Designing a nanobody against an acylphosphatase

The binder covers a patch of an acylphosphatase from Negativicutes where a glycine-rich loop, the adjoining helix and a second, mostly hydrophobic loop come together. Every structure and binding effect described here, however plausible, comes from computation and not from measurement.

Target sequence: MKRLFAQAYGRVQGVGFRYFVQSAAKKYGLSGWVKNMSDGSVTMEVQGDAPKLDSLFAEIKKGNVFIKVARIDTKSINIVDGDNGFDIKY

Starting nanobody (VHH): QVQLVESGGGLVQAGGSLRLSCAASGRTSSILAMGWFRQAPGKEREFVAVVDFRDGSTDYAHSVKGRFTISRDNAKNTVYLQMNSLKPEDTAVYYCAVAARIRRGSVEGYWGQGTQVTVSS

Computed backbone of the complex, before any changes:
């Protein structure tokens, strides 16, 4: 169990990226949130089992027809007790 | 493994409206999102709109926000683009796109053949 903060850059706003992350996180049983930033980047916090986190970030880096991630920075942060679900923040 | 069939393009006067539709078929065990891109002559293909097929949340290119509305019909794996207040600069080939989770858990993207939208002044 670990929690990561991440910031993604590239074609990541206006292309459905936040719902892509939310959908993948829910599939892997991960909790946290994702938010668009005013500088055009997207930040997130994601918590769960380490192999599932690896799977999530592999999908993020791959992107899809809508999404092109040029760079993503990650940092380990403290676990949030009782964290449940994965939300899109505004 | 996913086929997309687009319809609804055509010629319309500025200020008019068109409705595009796109149906997905094939191995669509989990569609995550469907949406639209467009490409004008000599320009790069650009994002227009997308809808999340699980919760219905949407996002739009700033150039179309307030004028275009994307919607979905999950039972038919179909997405619609209602285009109102059309301008000559909306003239482009409109491509449907889908992001779908396939049997091995990977997310794959598929494109339609495109439908021409022409807005005359």
């Amino acid at each position: 169990m670990k929690r990561l903060f991440a910031q993604a850059y590239g074609r990541v706003q206006g292309v459905g990226f936040r719902y892509f992350v939310q959908s993948a996180a829910k599939k892997y049983g991960l909790s946290g949130w994702v938010k668009n930033m005013s500088d055009g980047s997207v930040t997130m916090e994601v918590q769960g089992d380490a192999p599932k986190l690896d799977s999530l970030f592999a999908e993020i880096k791959k992107g899809n027809v809508f999404i092109k991630v040029a760079r993503i920075d990650t940092k380990s942060i403290n676990i949030v007790d009782g964290d449940n679900g994965f939300d899109i923040k505004y | 493994q996913v086929q997309l069939v687009e319809s609804g393009g055509g010629l319309v006067q500025a200020g008019g409206s068109l409705r595009l539709s796109c149906a997905a078929s094939g191995r669509t065990s989990s569609i995550l999102a469907m949406g639209w891109f467009r490409q004008a002559p000599g320009k790069e293909r650009e994002f227009v709109a997308v809808v999340d097929f699980r919760d219905g949340s949407t996002d739009y290119a700033h150039s179309v926000k307030g004028r275009f509305t994307i919607s979905r019909d999950n039972a038919k794996n179909t997405v619609y683009l209602q285009m109102n207040s059309l301008k000559p600069e909306d003239t482009a080939v409109y491509y449907c796109a889908v992001a779908a989770r396939i049997r091995r858990g990977s997310v794959e993207g598929y494109w339609g053949q495109g439908t021409q939208v022409t807005v005359s002044s």

Residues are numbered sequentially along each chain, not by an antibody scheme. At the start, binder residues A33, F37, F47, V50, A97 and A99 surround target F66, while others reach target G14, V15, Y19, N64 and V65. Every change is made in the binder, and each mutant is compared with the baseline, the best design so far.

1. What does G105Y do in CDR3? Result: The change is predicted to be neutral. Glycine only grazes target K27 and E59, whereas tyrosine lies against S23, K26 and K27. The added contact brings no clear benefit, so the baseline keeps glycine.

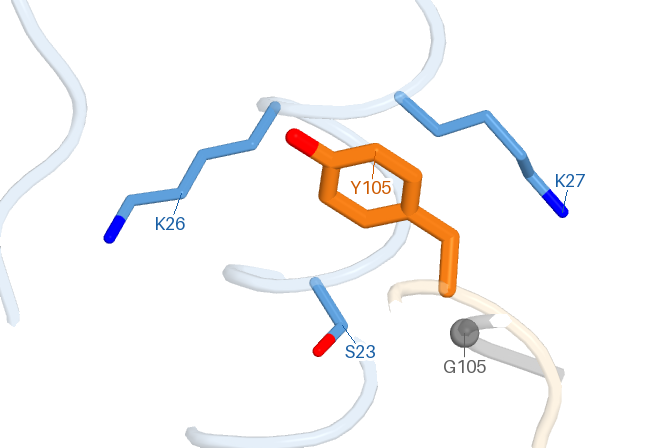
G105Y with the old binder laid onto the new pose, showing the old residue in gray, the new in orange and target S23, K26 and K27 in blue. Each close-up shows one of several predicted models, with close polar atoms joined by dashes; some don't hold up in repeat predictions, and the text doesn't count them.

2. How does D52F in CDR2 fare? Result: The modelled interaction gets weaker. Aspartate rests against target Y19, but the phenylalanine mutant has no reliable placement on the target. The ring may be too bulky here, and D52 stays.

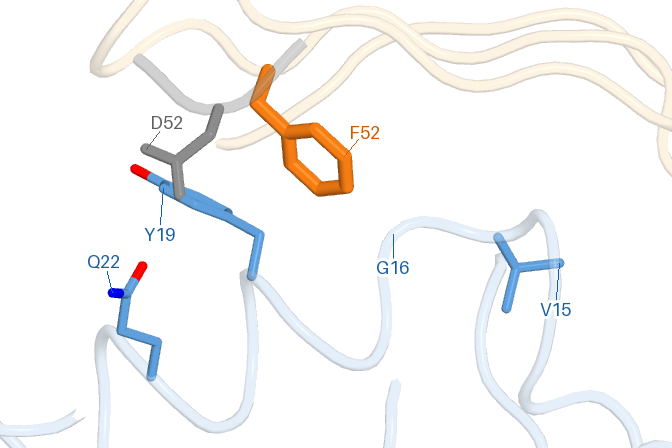
D52F with target V15, G16, Y19 and Q22.

3. What happens with V50E, also in CDR2? Result: It is predicted to be deleterious. Valine touches the ring of target F66, and with glutamate the binding position becomes uncertain. Burying a charge in this hydrophobic spot is probably costly, so valine remains.

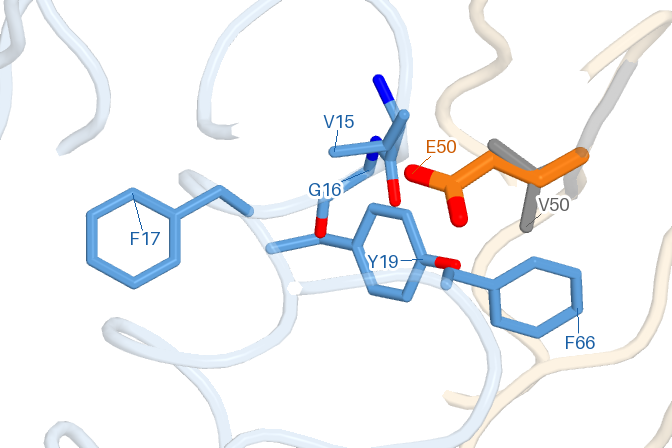
V50E laid onto the earlier design's pose, with target V15, G16, F17, Y19 and F66.

4. What is the effect of G35V in CDR1? Result: Modelled binding weakens. Glycine lies just within reach of target F66, and the valine mutant cannot be placed with confidence. A side chain here may take up space the ring needs, and the change is dropped.

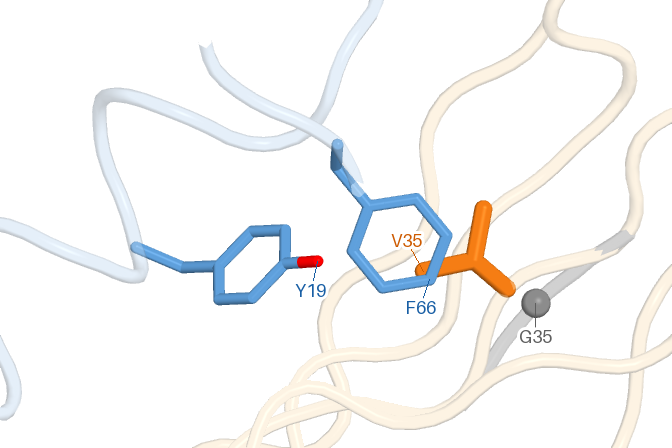
G35V laid onto the earlier design's pose, with target Y19 and F66.

5. How does D59N in CDR2 compare? Result: The change is predicted to be beneficial. Aspartate only brushes target G14, V15, G16 and R18, while asparagine leans on R11 and hydrogen-bonds to the backbone of Q13. Its amide can donate a hydrogen bond, as a carboxylate cannot, which may explain the gain. N59 joins the baseline.

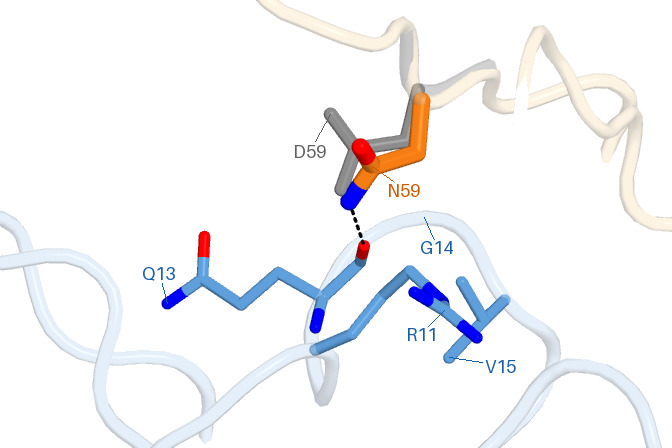
D59N with the old binder laid onto the new pose, beside target R11, Q13, G14 and V15.

6. What about G35N in CDR1? Result: The modelled interaction gets much weaker. Glycine's light contact with target F66 gives way to a complex with no dependable arrangement. Polar asparagine fares poorly, as hydrophobic valine did, suggesting a problem of space. G35 stays.

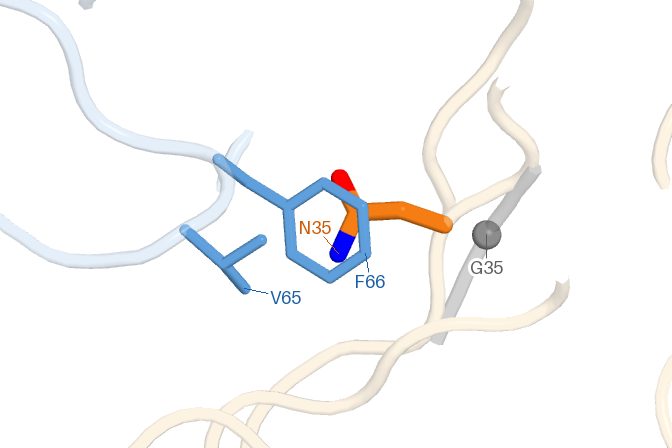
G35N laid onto the earlier design's pose, with target V65 and F66.

7. What does M34L do, one position along? Result: Its predicted effect is neutral. Methionine and leucine, hydrophobes of similar size, each make only marginal contact with target F66. Binder F47 picks up contact with that ring in this mutant, to no clear advantage, and M34 is retained.

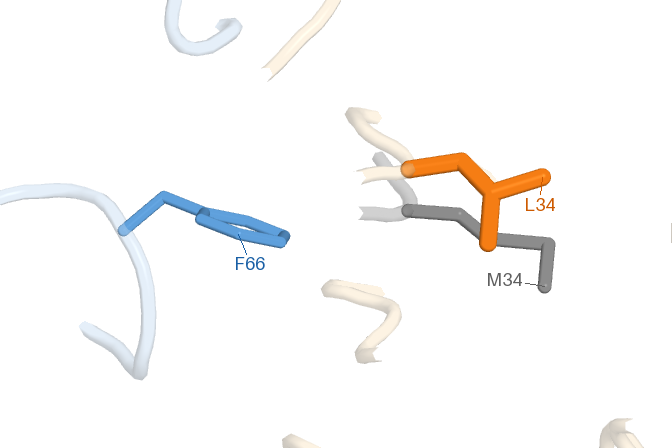
M34L with target F66.

8. How do G35M in CDR1 and T58L in CDR2 fare together? Result: The pair is predicted to be strongly deleterious. The original residues skim target F66 and G14, respectively, and the mutant has no trustworthy binding position. Crowding at 35 would fit the earlier mutants, but the two effects cannot be separated. Neither change is kept.

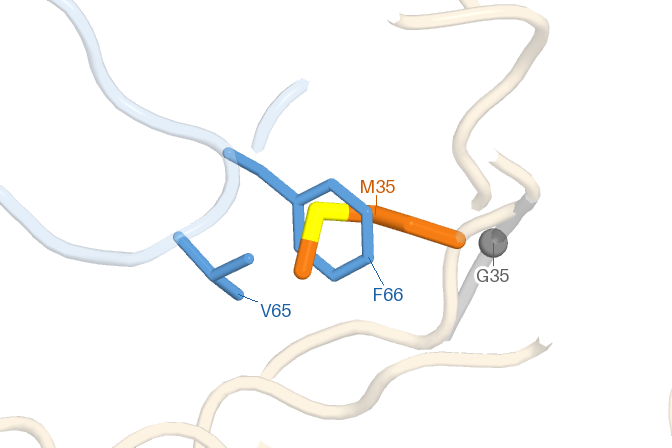
G35M laid onto the earlier design's pose, with target V65 and F66.

9. What follows from R101I in CDR3? Result: The modelled interaction gets stronger. Arginine hardly reaches target Y19 and S23, whereas isoleucine settles against Y19. A compact hydrophobe likely suits the aromatic ring better than a long, charged chain does. I101 is carried forward.

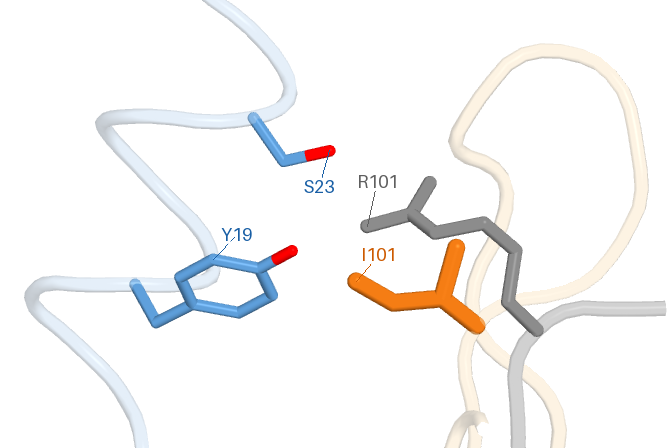
R101I with target Y19 and S23.

10. How does S57G in CDR2 turn out? Result: It is predicted to be beneficial and enters the baseline. Serine and glycine both have only glancing contact with target G14, so the contacts do not explain the gain. Glycine may let the binder's loop bend more comfortably.

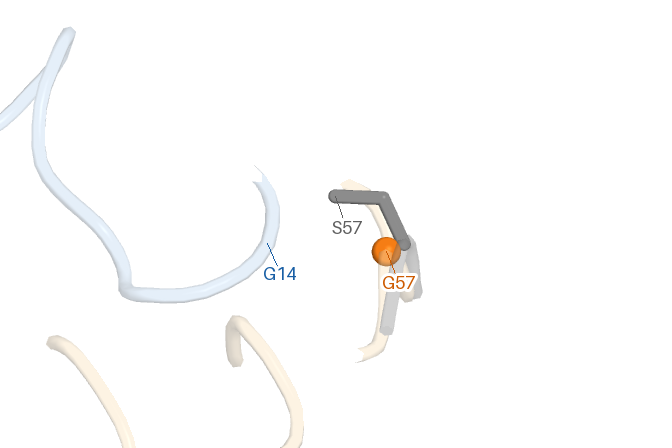
S57G with target G14.

11. What happens when A33N in CDR1 is paired with V98M in CDR3? Result: Modelled binding becomes far weaker. Asparagine keeps alanine's contact with target F66, and also touches V15 and hydrogen-bonds to its backbone. Position 98 stays at the fringe of V65 and F66. Binder D52, however, loses its contact and backbone-to-backbone hydrogen bond with target G14. That loss may outweigh the new bond, though neither change can be blamed alone. Both are discarded.

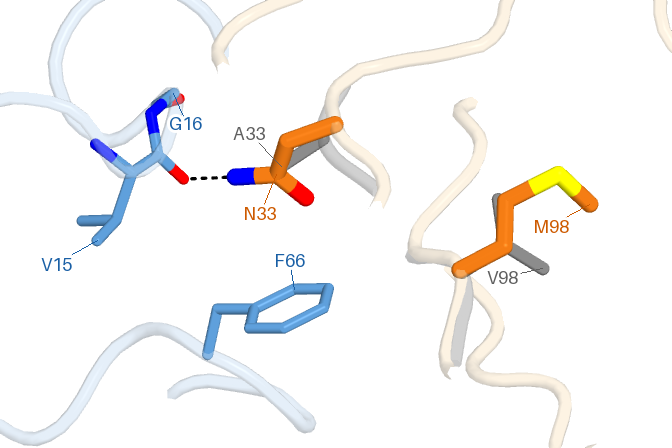
A33N and V98M with target V15, G16 and F66.

12. What does G35S do in CDR1? Result: The prediction is strongly deleterious. Where glycine sat near target F66, serine hydrogen-bonds to the backbone of G14, but with the binder in a different pose. Even this small side chain seems incompatible with the original fit, and glycine stays.

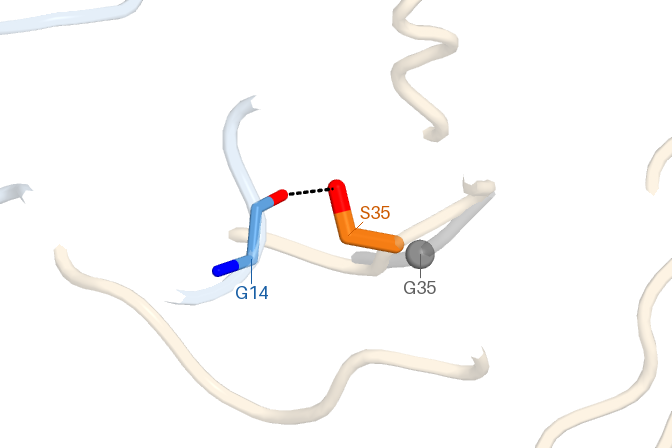
G35S with the old binder laid onto the new pose, beside target G14.

13. What is the effect of N59D in CDR2 on the present baseline? Result: The modelled interaction gets weaker. Asparagine contacts target R11 and V15 and hydrogen-bonds to the Q13 backbone, while aspartate merely grazes R11 and Q13. This reversal supports the amide's value, even with a positively charged arginine nearby. N59 remains.

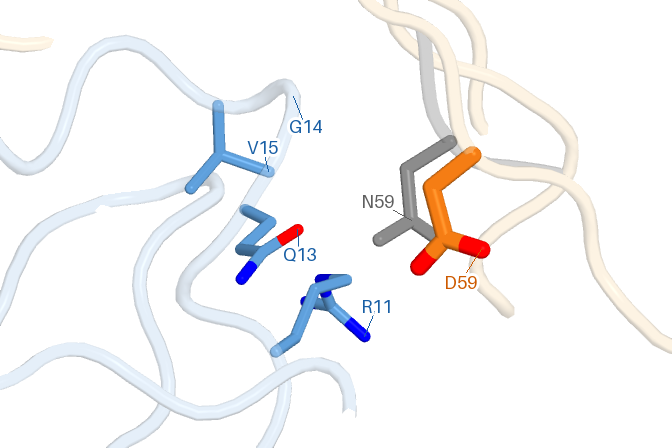
N59D with target R11, Q13, G14 and V15.

14. How does R104G in CDR3 compare? Result: Predicted binding is essentially unchanged. Arginine and glycine alike scarcely meet target K27, so this side chain probably contributes little to the interface. The baseline keeps R104.

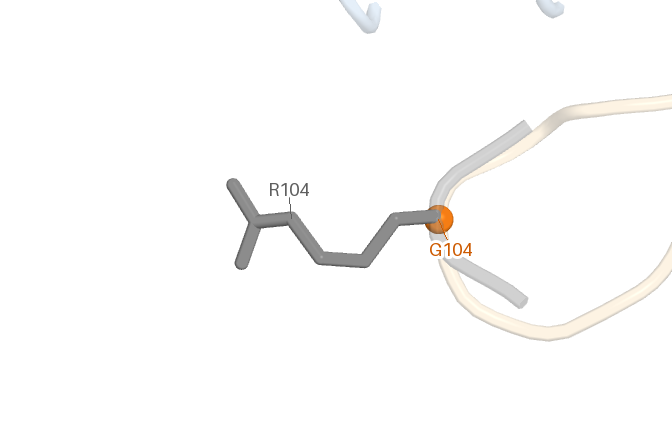
R104G, with no target residue close enough to be drawn.

15. What about A33I in CDR1? Result: A large deleterious effect is predicted. Isoleucine adds target V15 to alanine's contact with F66, but binder L32 loses target F20, binder V50 loses V15, and binder D52 loses its backbone hydrogen bond with G14. That bond also disappears in the mutant carrying A33N, suggesting that larger side chains here wedge the surfaces apart. A33 stays.

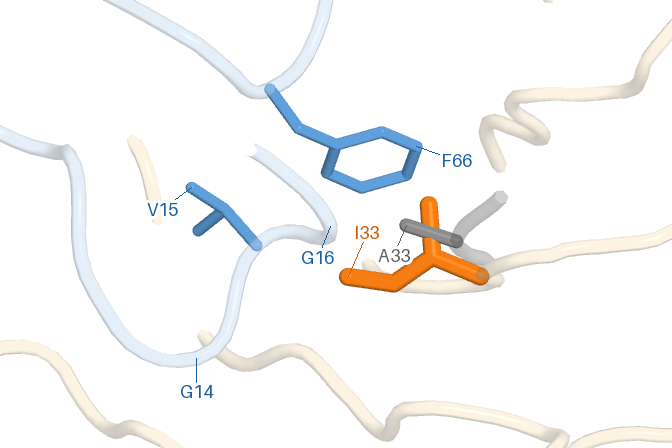
A33I with target G14, V15, G16 and F66.

16. What do V107T and G109D do together in CDR3? Result: The modelled interaction gets stronger, and both are kept. Threonine retains valine's contact with target F20 but gives up N64. Aspartate, replacing a glycine that hardly reached V65, lies against N64 and V65 and hydrogen-bonds to the V65 backbone. Binder F37 and A97 also gain contact with V65. A firmer hold on this loop may explain the benefit, but neither change is tested alone.

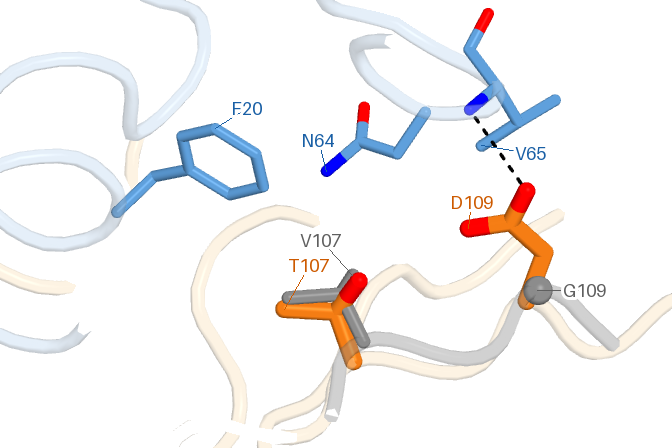
V107T and G109D with target F20, N64 and V65.

This mutant is the overall best, carrying S57G, D59N, R101I, V107T and G109D. Its predicted binding is far stronger than that of the starting design, and its interface is modelled with confidence.

Final sequence: QVQLVESGGGLVQAGGSLRLSCAASGRTSSILAMGWFRQAPGKEREFVAVVDFRDGGTNYAHSVKGRFTISRDNAKNTVYLQMNSLKPEDTAVYYCAVAAIIRRGSTEDYWGQGTQVTVSS

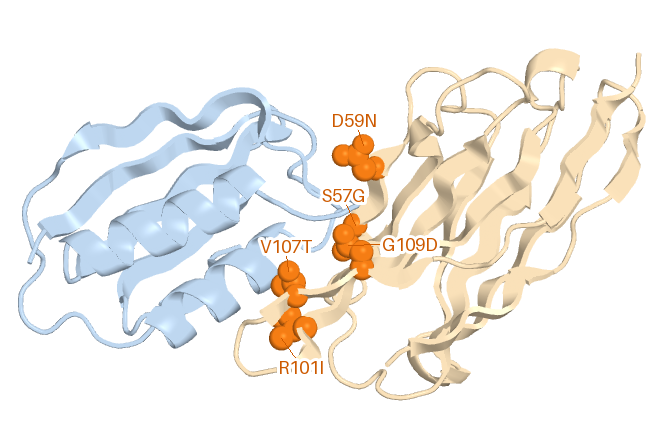
The final complex, with the target in pale blue, the binder in pale orange and side chains that differ from the start as orange spheres.

What does this target want from a binder? The predictions favor a hydrophobic cradle for target V65 and F66, built from binder A33, F37, F47, V50, A97, A99 and W111, with glycine at 35. On the target helix, they favor nonpolar contact, with I101 against Y19 and L32 against Y19 and F20.

Around that core, they favor polar residues that meet the target's loop backbone: D52 at G14 and G16, N59 at Q13, and D109 at V65, the last tested only alongside T107, which touches F20. Binder R54 also rests on Y19 and D55 forms a salt bridge with R18, though neither is varied. Glycine is preferred to serine at 57.

The predictions argue against a side chain at 35, a larger one at 33, glutamate at 50, phenylalanine at 52 and aspartate at 59. Changes near target K27 make little difference, and a new contact or hydrogen bond is not expected to help if it disturbs the fit around G14 and F66.